# Fitting a nanobody to a mixed surface on Cas2

The site on the CRISPR-associated endonuclease Cas2 from Micromonosporaceae posed a chemical problem: nonpolar side chains lay among exposed backbone groups and charges of both signs. A nanobody (VHH) had to cover the greasy parts without depriving the polar ones of partners. All structures and binding outcomes here were computed from models of the complex, not measured.

Target sequence: MNRPVLVVYDIVNDRRRAEVRARLGPIADRFQYSGWLVPPEVNLTAARVVADLAAVAGPADRIHGHAPCPDCARRARWLPARQPHRLTRQPGWTAH

Starting nanobody: EVQLVESGGGLVQAGGSLRLSCVASGISLSNNINAWYRQPPGNERDWVATIIRGYLKYADSVKGRFTVSRDNAKNTLYLQMNSLEPEDTATYYCWDYYNRIWGQGTLVTVSS

Backbone model:
């Protein structure tokens, strides 16, 4: 089942936070300082994404992953409304 | 045994082109998540490009200059680098997401 995965985290250590960004950048698009969207084309579950990030997390870090259904994803809202925050396809990816 | 082996690095003048290859053994690259990273001298490893099922993503610094591709019959990932700049000097690494495996890297040096 291909769903987007919304990833958010609380990581205060600069080195660990940079490592989490390095693992997410190749497969996800950043929408906020500590928020990322893994598009459904990547075909990863929330469980898999969080498990992969856990390898670099410390004991005080918090990482959340959610895979909203298509209807729930379409109900997402943003502020400011003109900025693209999509829980489906992100502009950084191109089809080939 | 699973391996990724990069090749094609070398010395090239600014404005030049270079094509890197990453040959996989022990796994199939088909329908996998593969990426190129680079590590400039004295710096951390930076993401360059990702390919997944015919979808592509590029770091902003290389968009329009670099192209990632995959040949499933040869089980090989490619990085075509055009309009090279001295800032592209780095060791380039191939990455496989599912197996968490890096290649050994291939050095690219861009002279001005």
């Amino acid at each position: 089942m291909n769903r987007p995965v919304l990833v958010v985290y609380d990581i205060v250590n600069d080195r660990r936070r940079a490592e989490v960004r390095a693992r997410l950048g190749p497969i996800a698009d950043r929408f906020q300082y500590s928020g990322w969207l893994v598009p459904p084309e990547v075909n990863l579950t929330a469980a898999r994404v969080v498990a992969d990030l856990a390898a670099v997390a410390g004991p005080a870090d918090r990482i959340h992953g959610h895979a909203p259904c298509p209807d729930c994803a379409r109900r997402a809202r943003w502020l400011p409304a003109r900025q693209p925050h999509r829980l489906t396809r992100q502009p950084g990816w191109t089809a080939h | 045994e699973v391996q990724l082996v990069e090749s094609g690095g070398g010395l090239v003048q600014a404005g030049g082109s270079l094509r890197l290859s990453c040959v996989a053994s022990g796994i199939s690259l088909s329908n996998n998540i593969n990426a190129w990273y680079r590590q400039p001298p004295g710096n951390e490893r930076d993401w360059v490009a990702t390919i997944i099922r015919g979808y592509l993503k590029y770091a902003d610094s290389v968009k329009g200059r670099f192209t990632v591709s995959r040949d499933n019959a040869k089980n090989t990932l490619y990085l075509q680098m055009n309009s090279l700049e001295p800032e592209d000097t780095a060791t380039y690494y191939c990455w496989d997401y599912y197996n968490r495996i890096w290649g050994q890297g291939t050095l690219v040096t861009v002279s001005s």

Residues are numbered sequentially along each chain, not by an antibody scheme. Initially, the binder's CDR2 reached target Pro26, Asp29, Val42 and Trp93, while CDR3 met Ile27, Leu44, Arg48 and Asp52. Every substitution was made in the reference, the best binder so far, beginning with the starting nanobody.

## 1. Three positions in CDR2

Ile52 to Asp, Tyr55 to Asn and Lys57 to Asn together made predicted binding much weaker. Ile52 had touched target Val42 and Trp93, and Tyr55 had lain against Glu41, Arg89, Trp93 and Ala95. Lys57 had formed a salt bridge with target Asp29 and hydrogen bonds to the Gly25 and Ala28 backbone. The mutant could not be placed reliably, and no single substitution could be blamed.

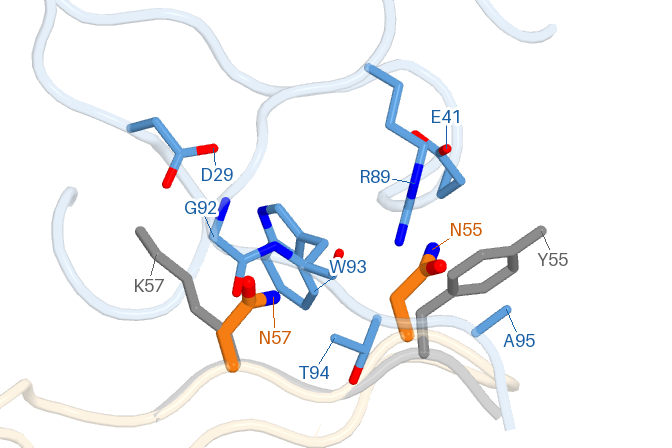
Lys57 to Asn and Tyr55 to Asn, overlaid on the earlier pose near target Asp29, Glu41 and Trp93, with old side chains gray, new ones orange and target residues blue. The close-ups each come from a single predicted structure, whose polar contacts are dashed; some don't hold up in repeat predictions, and the text doesn't count them.

## 2. Positions 33, 52 and 57

Combining Ile33 to Ala, Ile52 to Trp and Lys57 to Ile was predicted to diminish binding sharply. Ile33, in CDR1, had touched target Leu44. The mutant's pose was uncertain, but added bulk at 52 and lost charge at 57 were both plausible causes.

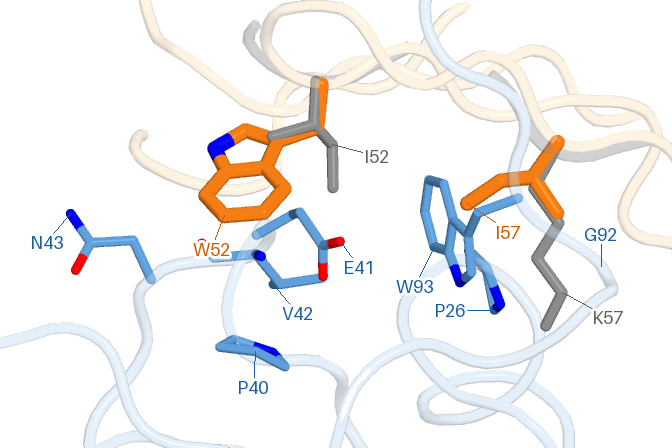
Lys57 to Ile and Ile52 to Trp, overlaid on the earlier pose near target Pro26, Val42 and Trp93.

## 3. One substitution in each CDR

With Ile33 to Ala, Gly54 to Asp and Tyr98 to Gln, the modelled interaction got stronger, and this mutant became the reference. Gln98 kept the tyrosine's main-chain hydrogen bond to target Arg48 and added bonds to the Val42 and Asn43 backbone, a natural role for an amide. Ala33 touched target Val42 instead of Leu44. Asp54 only grazed the target, where glycine had bonded to His96, and Tyr97 lost its contacts with target Leu44 and Asp52. The gain belonged to the three substitutions jointly.

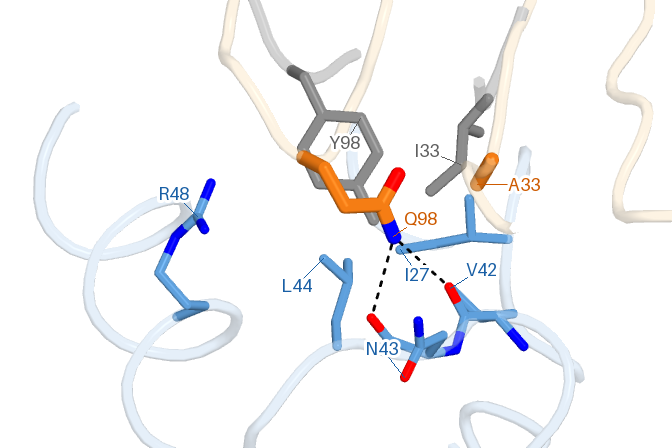
Tyr98 to Gln and Ile33 to Ala, with target Val42, Asn43, Leu44 and Arg48.

## 4. An aromatic ring at 57

The Lys57 to Phe mutant was predicted to bind far more weakly, and no dependable pose emerged. A phenyl ring could replace neither the salt bridge to target Asp29 nor the hydrogen bonds to Gly25 and Ala28, which probably explained the loss.

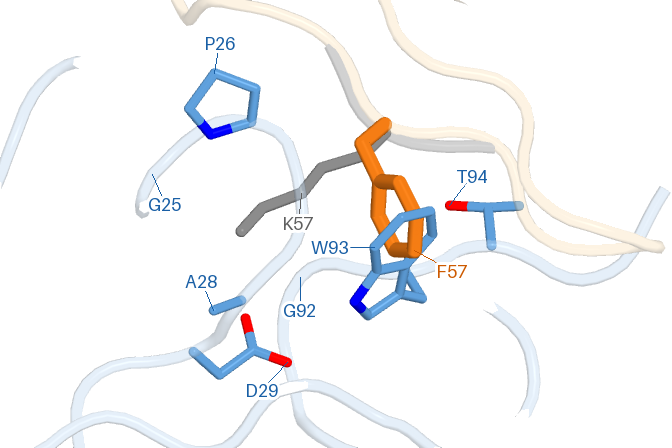
Lys57 to Phe, overlaid on the earlier pose near target Gly25, Ala28 and Asp29.

## 5. Positions 53, 55 and 97

Predicted binding was much weaker after Arg53 to Tyr, Tyr55 to Phe and Tyr97 to Asp. Arg53 had just brushed target Glu41, Tyr55 had hydrogen-bonded to Arg89, and Tyr97 had rested on Ile27. With the mutant's placement unresolved, their effects could not be separated.

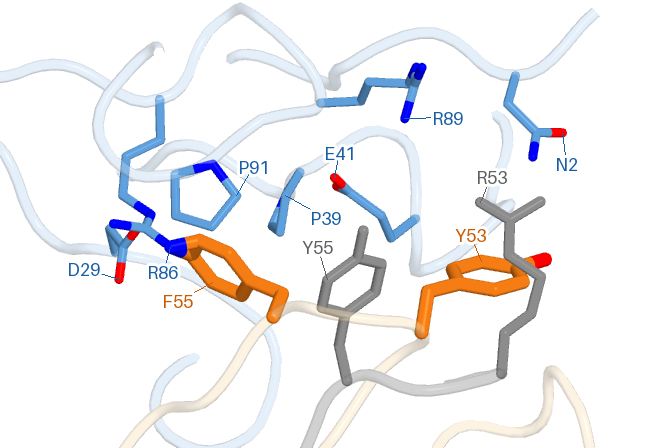
Tyr55 to Phe and Arg53 to Tyr, with target Glu41 and Arg89.

## 6. An acid at 56

Leu56 to Asp left predicted binding about the same, so the reference stayed. Leucine had touched target His96 and shared a backbone hydrogen bond with Thr94, while aspartate made no lasting contact. Those interactions apparently contributed little.

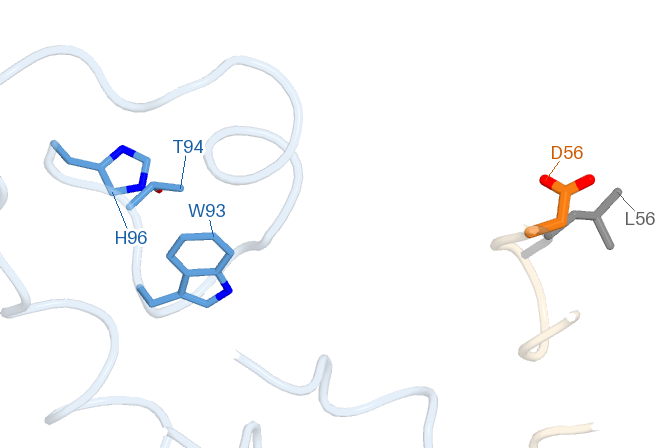
Leu56 to Asp, with target Trp93, Thr94 and His96.

## 7. Tyrosine at 53

Arg53 to Tyr alone was predicted to diminish binding greatly. The ring settled against target Glu41 and Arg89, but the pose shifted, costing the hydrogen bonds from Tyr97 to target Arg48 and from Gln98 to Val42. A local gain in contact seemed to have disturbed CDR3.

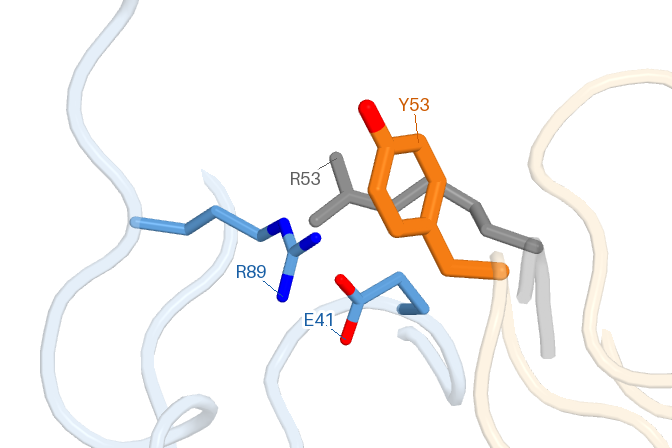
Arg53 to Tyr near target Glu41 and Arg89, with the old binder overlaid on the new pose.

## 8. Isoleucine at 50

The modelled interaction got much weaker with Thr50 to Ile in CDR2, and the pose became uncertain. Threonine had hydrogen-bonded to the backbone of target Pro26. Isoleucine, larger and lacking a hydroxyl, likely left that group unpaired.

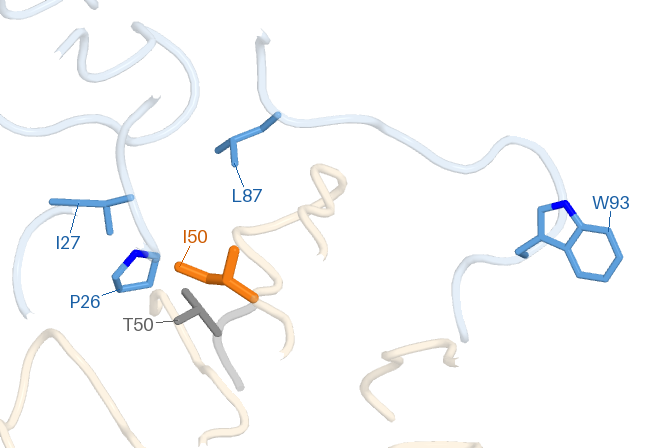
Thr50 to Ile, with target Pro26, Ile27 and Trp93.

## 9. Threonine at 57

Lys57 to Thr gave weaker predicted binding. In a shifted pose, threonine touched target Leu87 instead of Gly25, Ala28, Asp29 and Trp93. Polarity alone seemed insufficient without lysine's reach and charge.

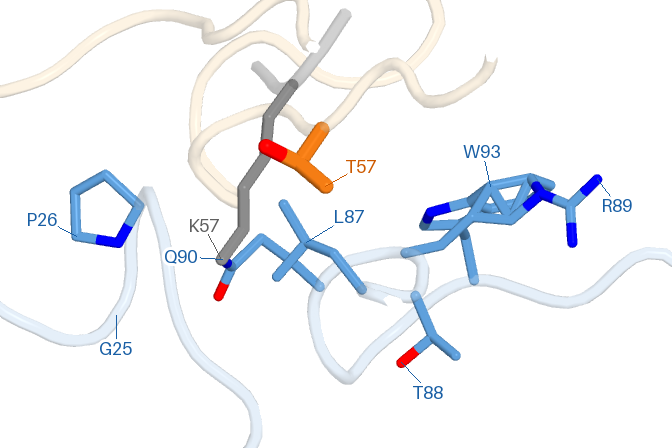
Lys57 to Thr, with target Gly25, Pro26, Leu87 and Trp93.

## 10. Tryptophan at 52

On its own, Ile52 to Trp made predicted binding far weaker. Isoleucine had sat against target Glu41, Val42 and Trp93. The mutant had no trustworthy pose, suggesting too little room there for an indole.

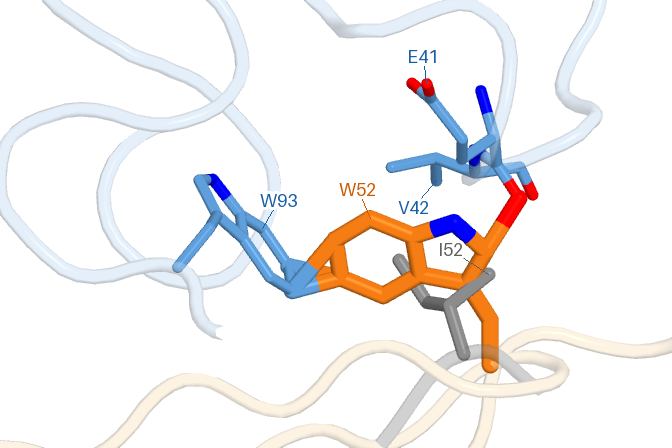
Ile52 to Trp, with target Glu41, Val42 and Trp93.

## 11. Positions 33, 57 and 100

A mutant carrying Ala33 to Ile, Lys57 to Val and Arg100 to Tyr was predicted to bind much more weakly. It could not be positioned with confidence. Besides enlarging the residue beside target Val42, it removed two salt-bridging cations, Lys57 opposite target Asp29 and Arg100 opposite target Asp52.

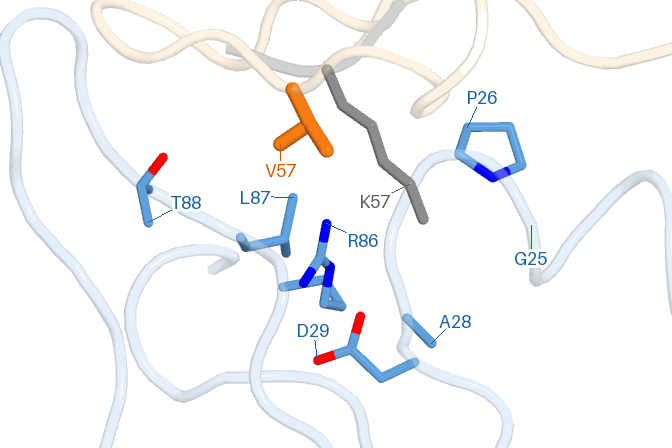
Lys57 to Val, with target Gly25, Ala28 and Asp29.

## 12. Phenylalanine at 97

Tyr97 to Phe in CDR3 was predicted to boost binding and was carried into the reference. Both residues lay against target Ile27 and hydrogen-bonded to Arg48 through their main chain, so the contacts did not explain the gain. Possibly the hydroxyl, no longer paired with target Asp52, had been costly to bury.

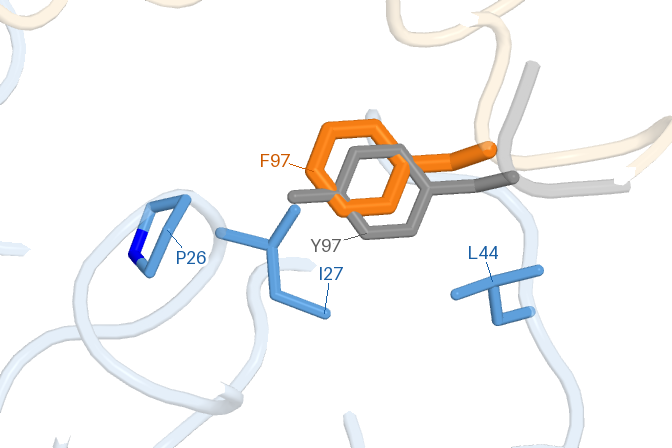
Tyr97 to Phe, with target Pro26, Ile27 and Leu44.

## 13. Charge reversal at 100

After Arg100 to Glu, the modelled interaction got far weaker. Arginine had paired with target Asp52 despite the like charge of nearby Arg48. Glutamate did the opposite, pairing with Arg48 while approaching Asp52. Phe97 and Gln98 both lost their main-chain bonds to Arg48, so the new salt bridge may have come at their expense.

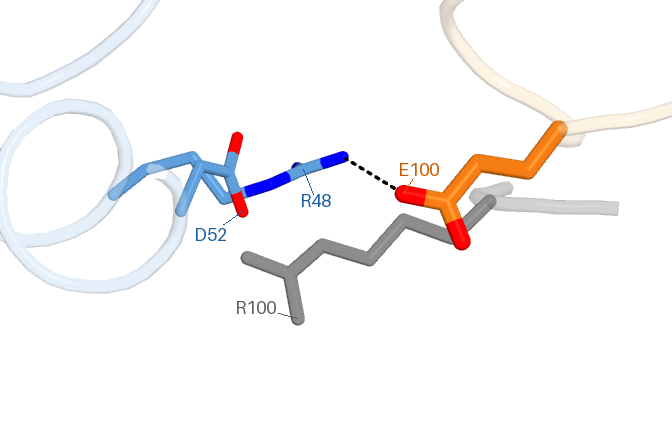
Arg100 to Glu, with target Arg48 and Asp52.

## 14. Positions 53, 55 and 56

Arg53 to Gly, Tyr55 to Phe and Leu56 to Asn left predicted binding essentially unchanged and were not kept. Gly53 made no steady contact. Phe55 still touched target Arg89, Trp93 and Ala95, but lost the Glu41 contact and the hydrogen bond to Arg89. Asn56 added a bond to target Thr94. These changes were either minor or offset one another.

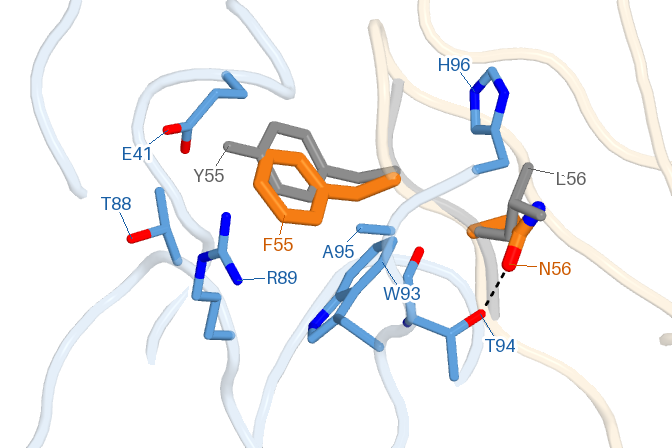
Tyr55 to Phe and Leu56 to Asn, with target Arg89, Trp93, Thr94 and Ala95.

## 15. Alanine at 52

Predicted binding was much stronger with Ile52 to Ala, which became the reference. Alanine kept contact with target Glu41 and Val42 but gave up Trp93, and the pose shifted. Binder Asn31 gained a main-chain hydrogen bond to target Asn43, Thr50 moved from Trp93 onto Pro26, and Tyr55 left Arg89. Trimming the side chain probably let the binder seat better, consistent with the opposite effect of tryptophan.

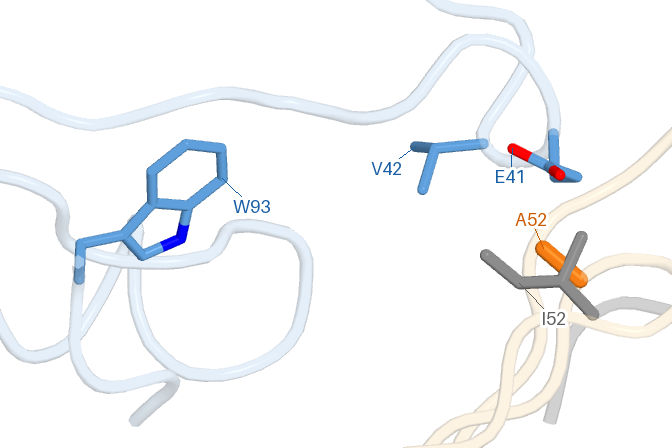
Ile52 to Ala, with target Glu41, Val42 and Trp93.

## 16. Serine at 97

Phe97 to Ser was predicted to diminish binding. Serine retained the main-chain bond to target Arg48 but lost Ile27, and Gln98 lost contact with target Leu44. Framework Tyr37 and Trp95 gained contacts with target Pro26 and Ile27, respectively, apparently without making up for the ring.

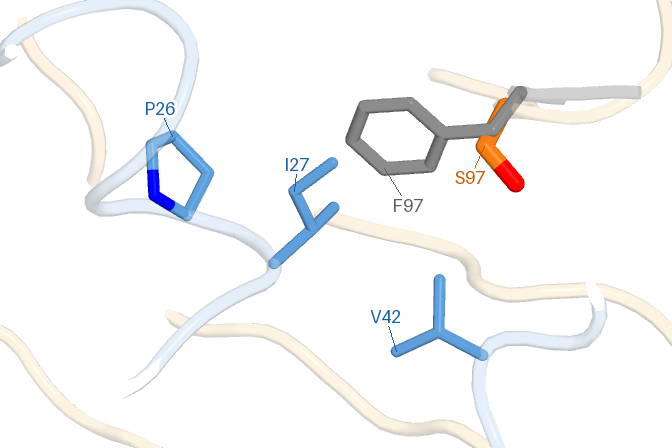
Phe97 to Ser, with target Pro26, Ile27 and Val42.

## 17. Positions 50, 52 and 53

Thr50 to Val, Ala52 to Arg and Arg53 to Ile made the modelled interaction much weaker, leaving no reliable pose. Valine lacked the hydroxyl for bonding to target Pro26, arginine restored bulk beside Val42, and isoleucine removed a cation beside Glu41. Any of these could have contributed.

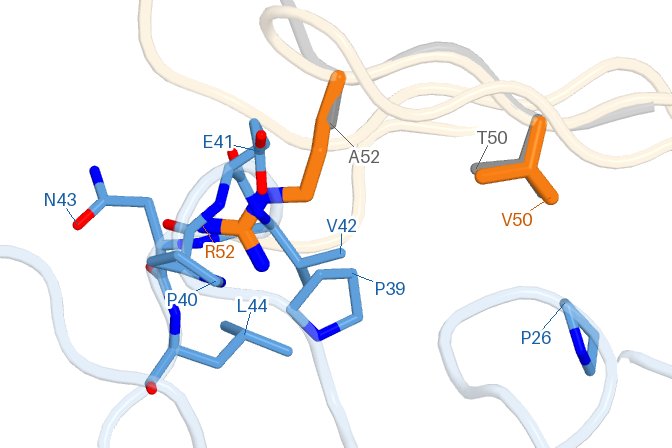
Ala52 to Arg and Thr50 to Val, overlaid on the earlier pose near target Pro26, Glu41 and Val42.

## 18. Positions 52, 55 and 57

With Ala52 to Lys, Tyr55 to Leu and Lys57 to Asn, the nanobody was predicted to bind far more weakly. In the reference, Tyr55 now lay against target Ile27, Pro39, Glu41 and Val42 and hydrogen-bonded to Asp29, while Lys57 still bonded to the Gly25 and Ala28 backbone. The mutant's pose was unresolved, but crowding at 52 and loss of these bonds were plausible causes.

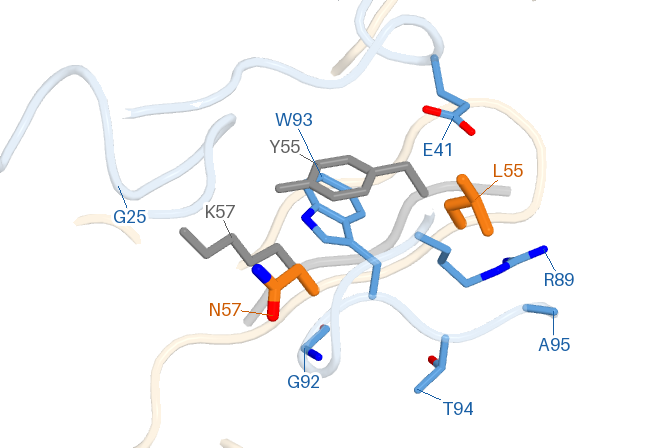
Tyr55 to Leu and Lys57 to Asn, with target Gly25, Glu41 and Trp93.

## 19. Tyrosine at 31

Asn31 to Tyr in CDR1 made no appreciable difference to predicted binding and was not adopted. Both residues bonded to target Asn43 through their main chain, which likely made the side chain unimportant.

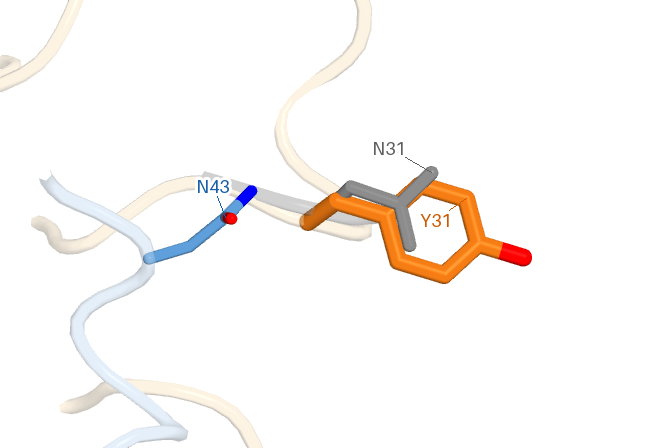
Asn31 to Tyr, with target Asn43.

## The best design

The best design was mutant 15, which carried Ile33 to Ala, Ile52 to Ala, Gly54 to Asp, Tyr97 to Phe and Tyr98 to Gln. It had a confidently modelled interface and was predicted to bind much more tightly than the starting nanobody.

Final sequence: EVQLVESGGGLVQAGGSLRLSCVASGISLSNNANAWYRQPPGNERDWVATIARDYLKYADSVKGRFTVSRDNAKNTLYLQMNSLEPEDTATYYCWDFQNRIWGQGTLVTVSS

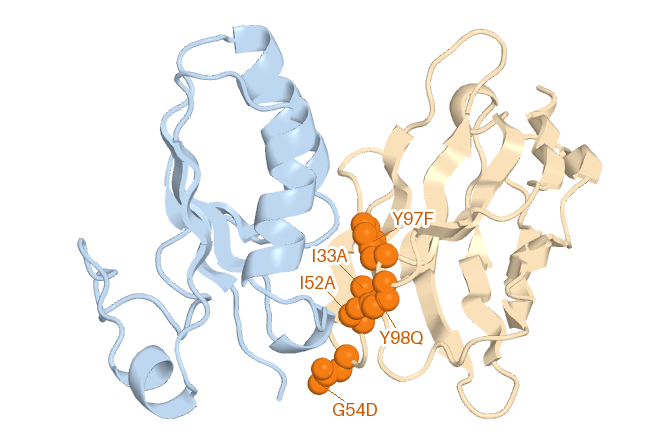
The whole final complex, with the target pale blue, the binder pale orange and side chains that differ from the start as orange spheres.

## What this target wants from a binder

In CDR2, the predictions favored a small residue at 52 against target Glu41 and Val42, threonine's hydroxyl at 50 for the Pro26 backbone, and lysine's long, charged side chain at 57 for the Gly25 and Ala28 backbone. Tyr55 made broad contact and bonded to target Asp29 in the final pose, although it was never changed alone.

In CDR3, they favored a nonpolar ring at 97 over target Ile27 and arginine at 100 opposite target Asp52. Gln98 supplied hydrogen bonds to the target's Val42 and Asn43 backbone, but was tested only alongside Ala33 and Asp54.

Positions 31 and 56 tolerated the replacements tried. The predictions argued against bulk at 52, tyrosine at 53, a nonpolar residue at 50, an uncharged one at 57, a small polar one at 97 and an acid at 100.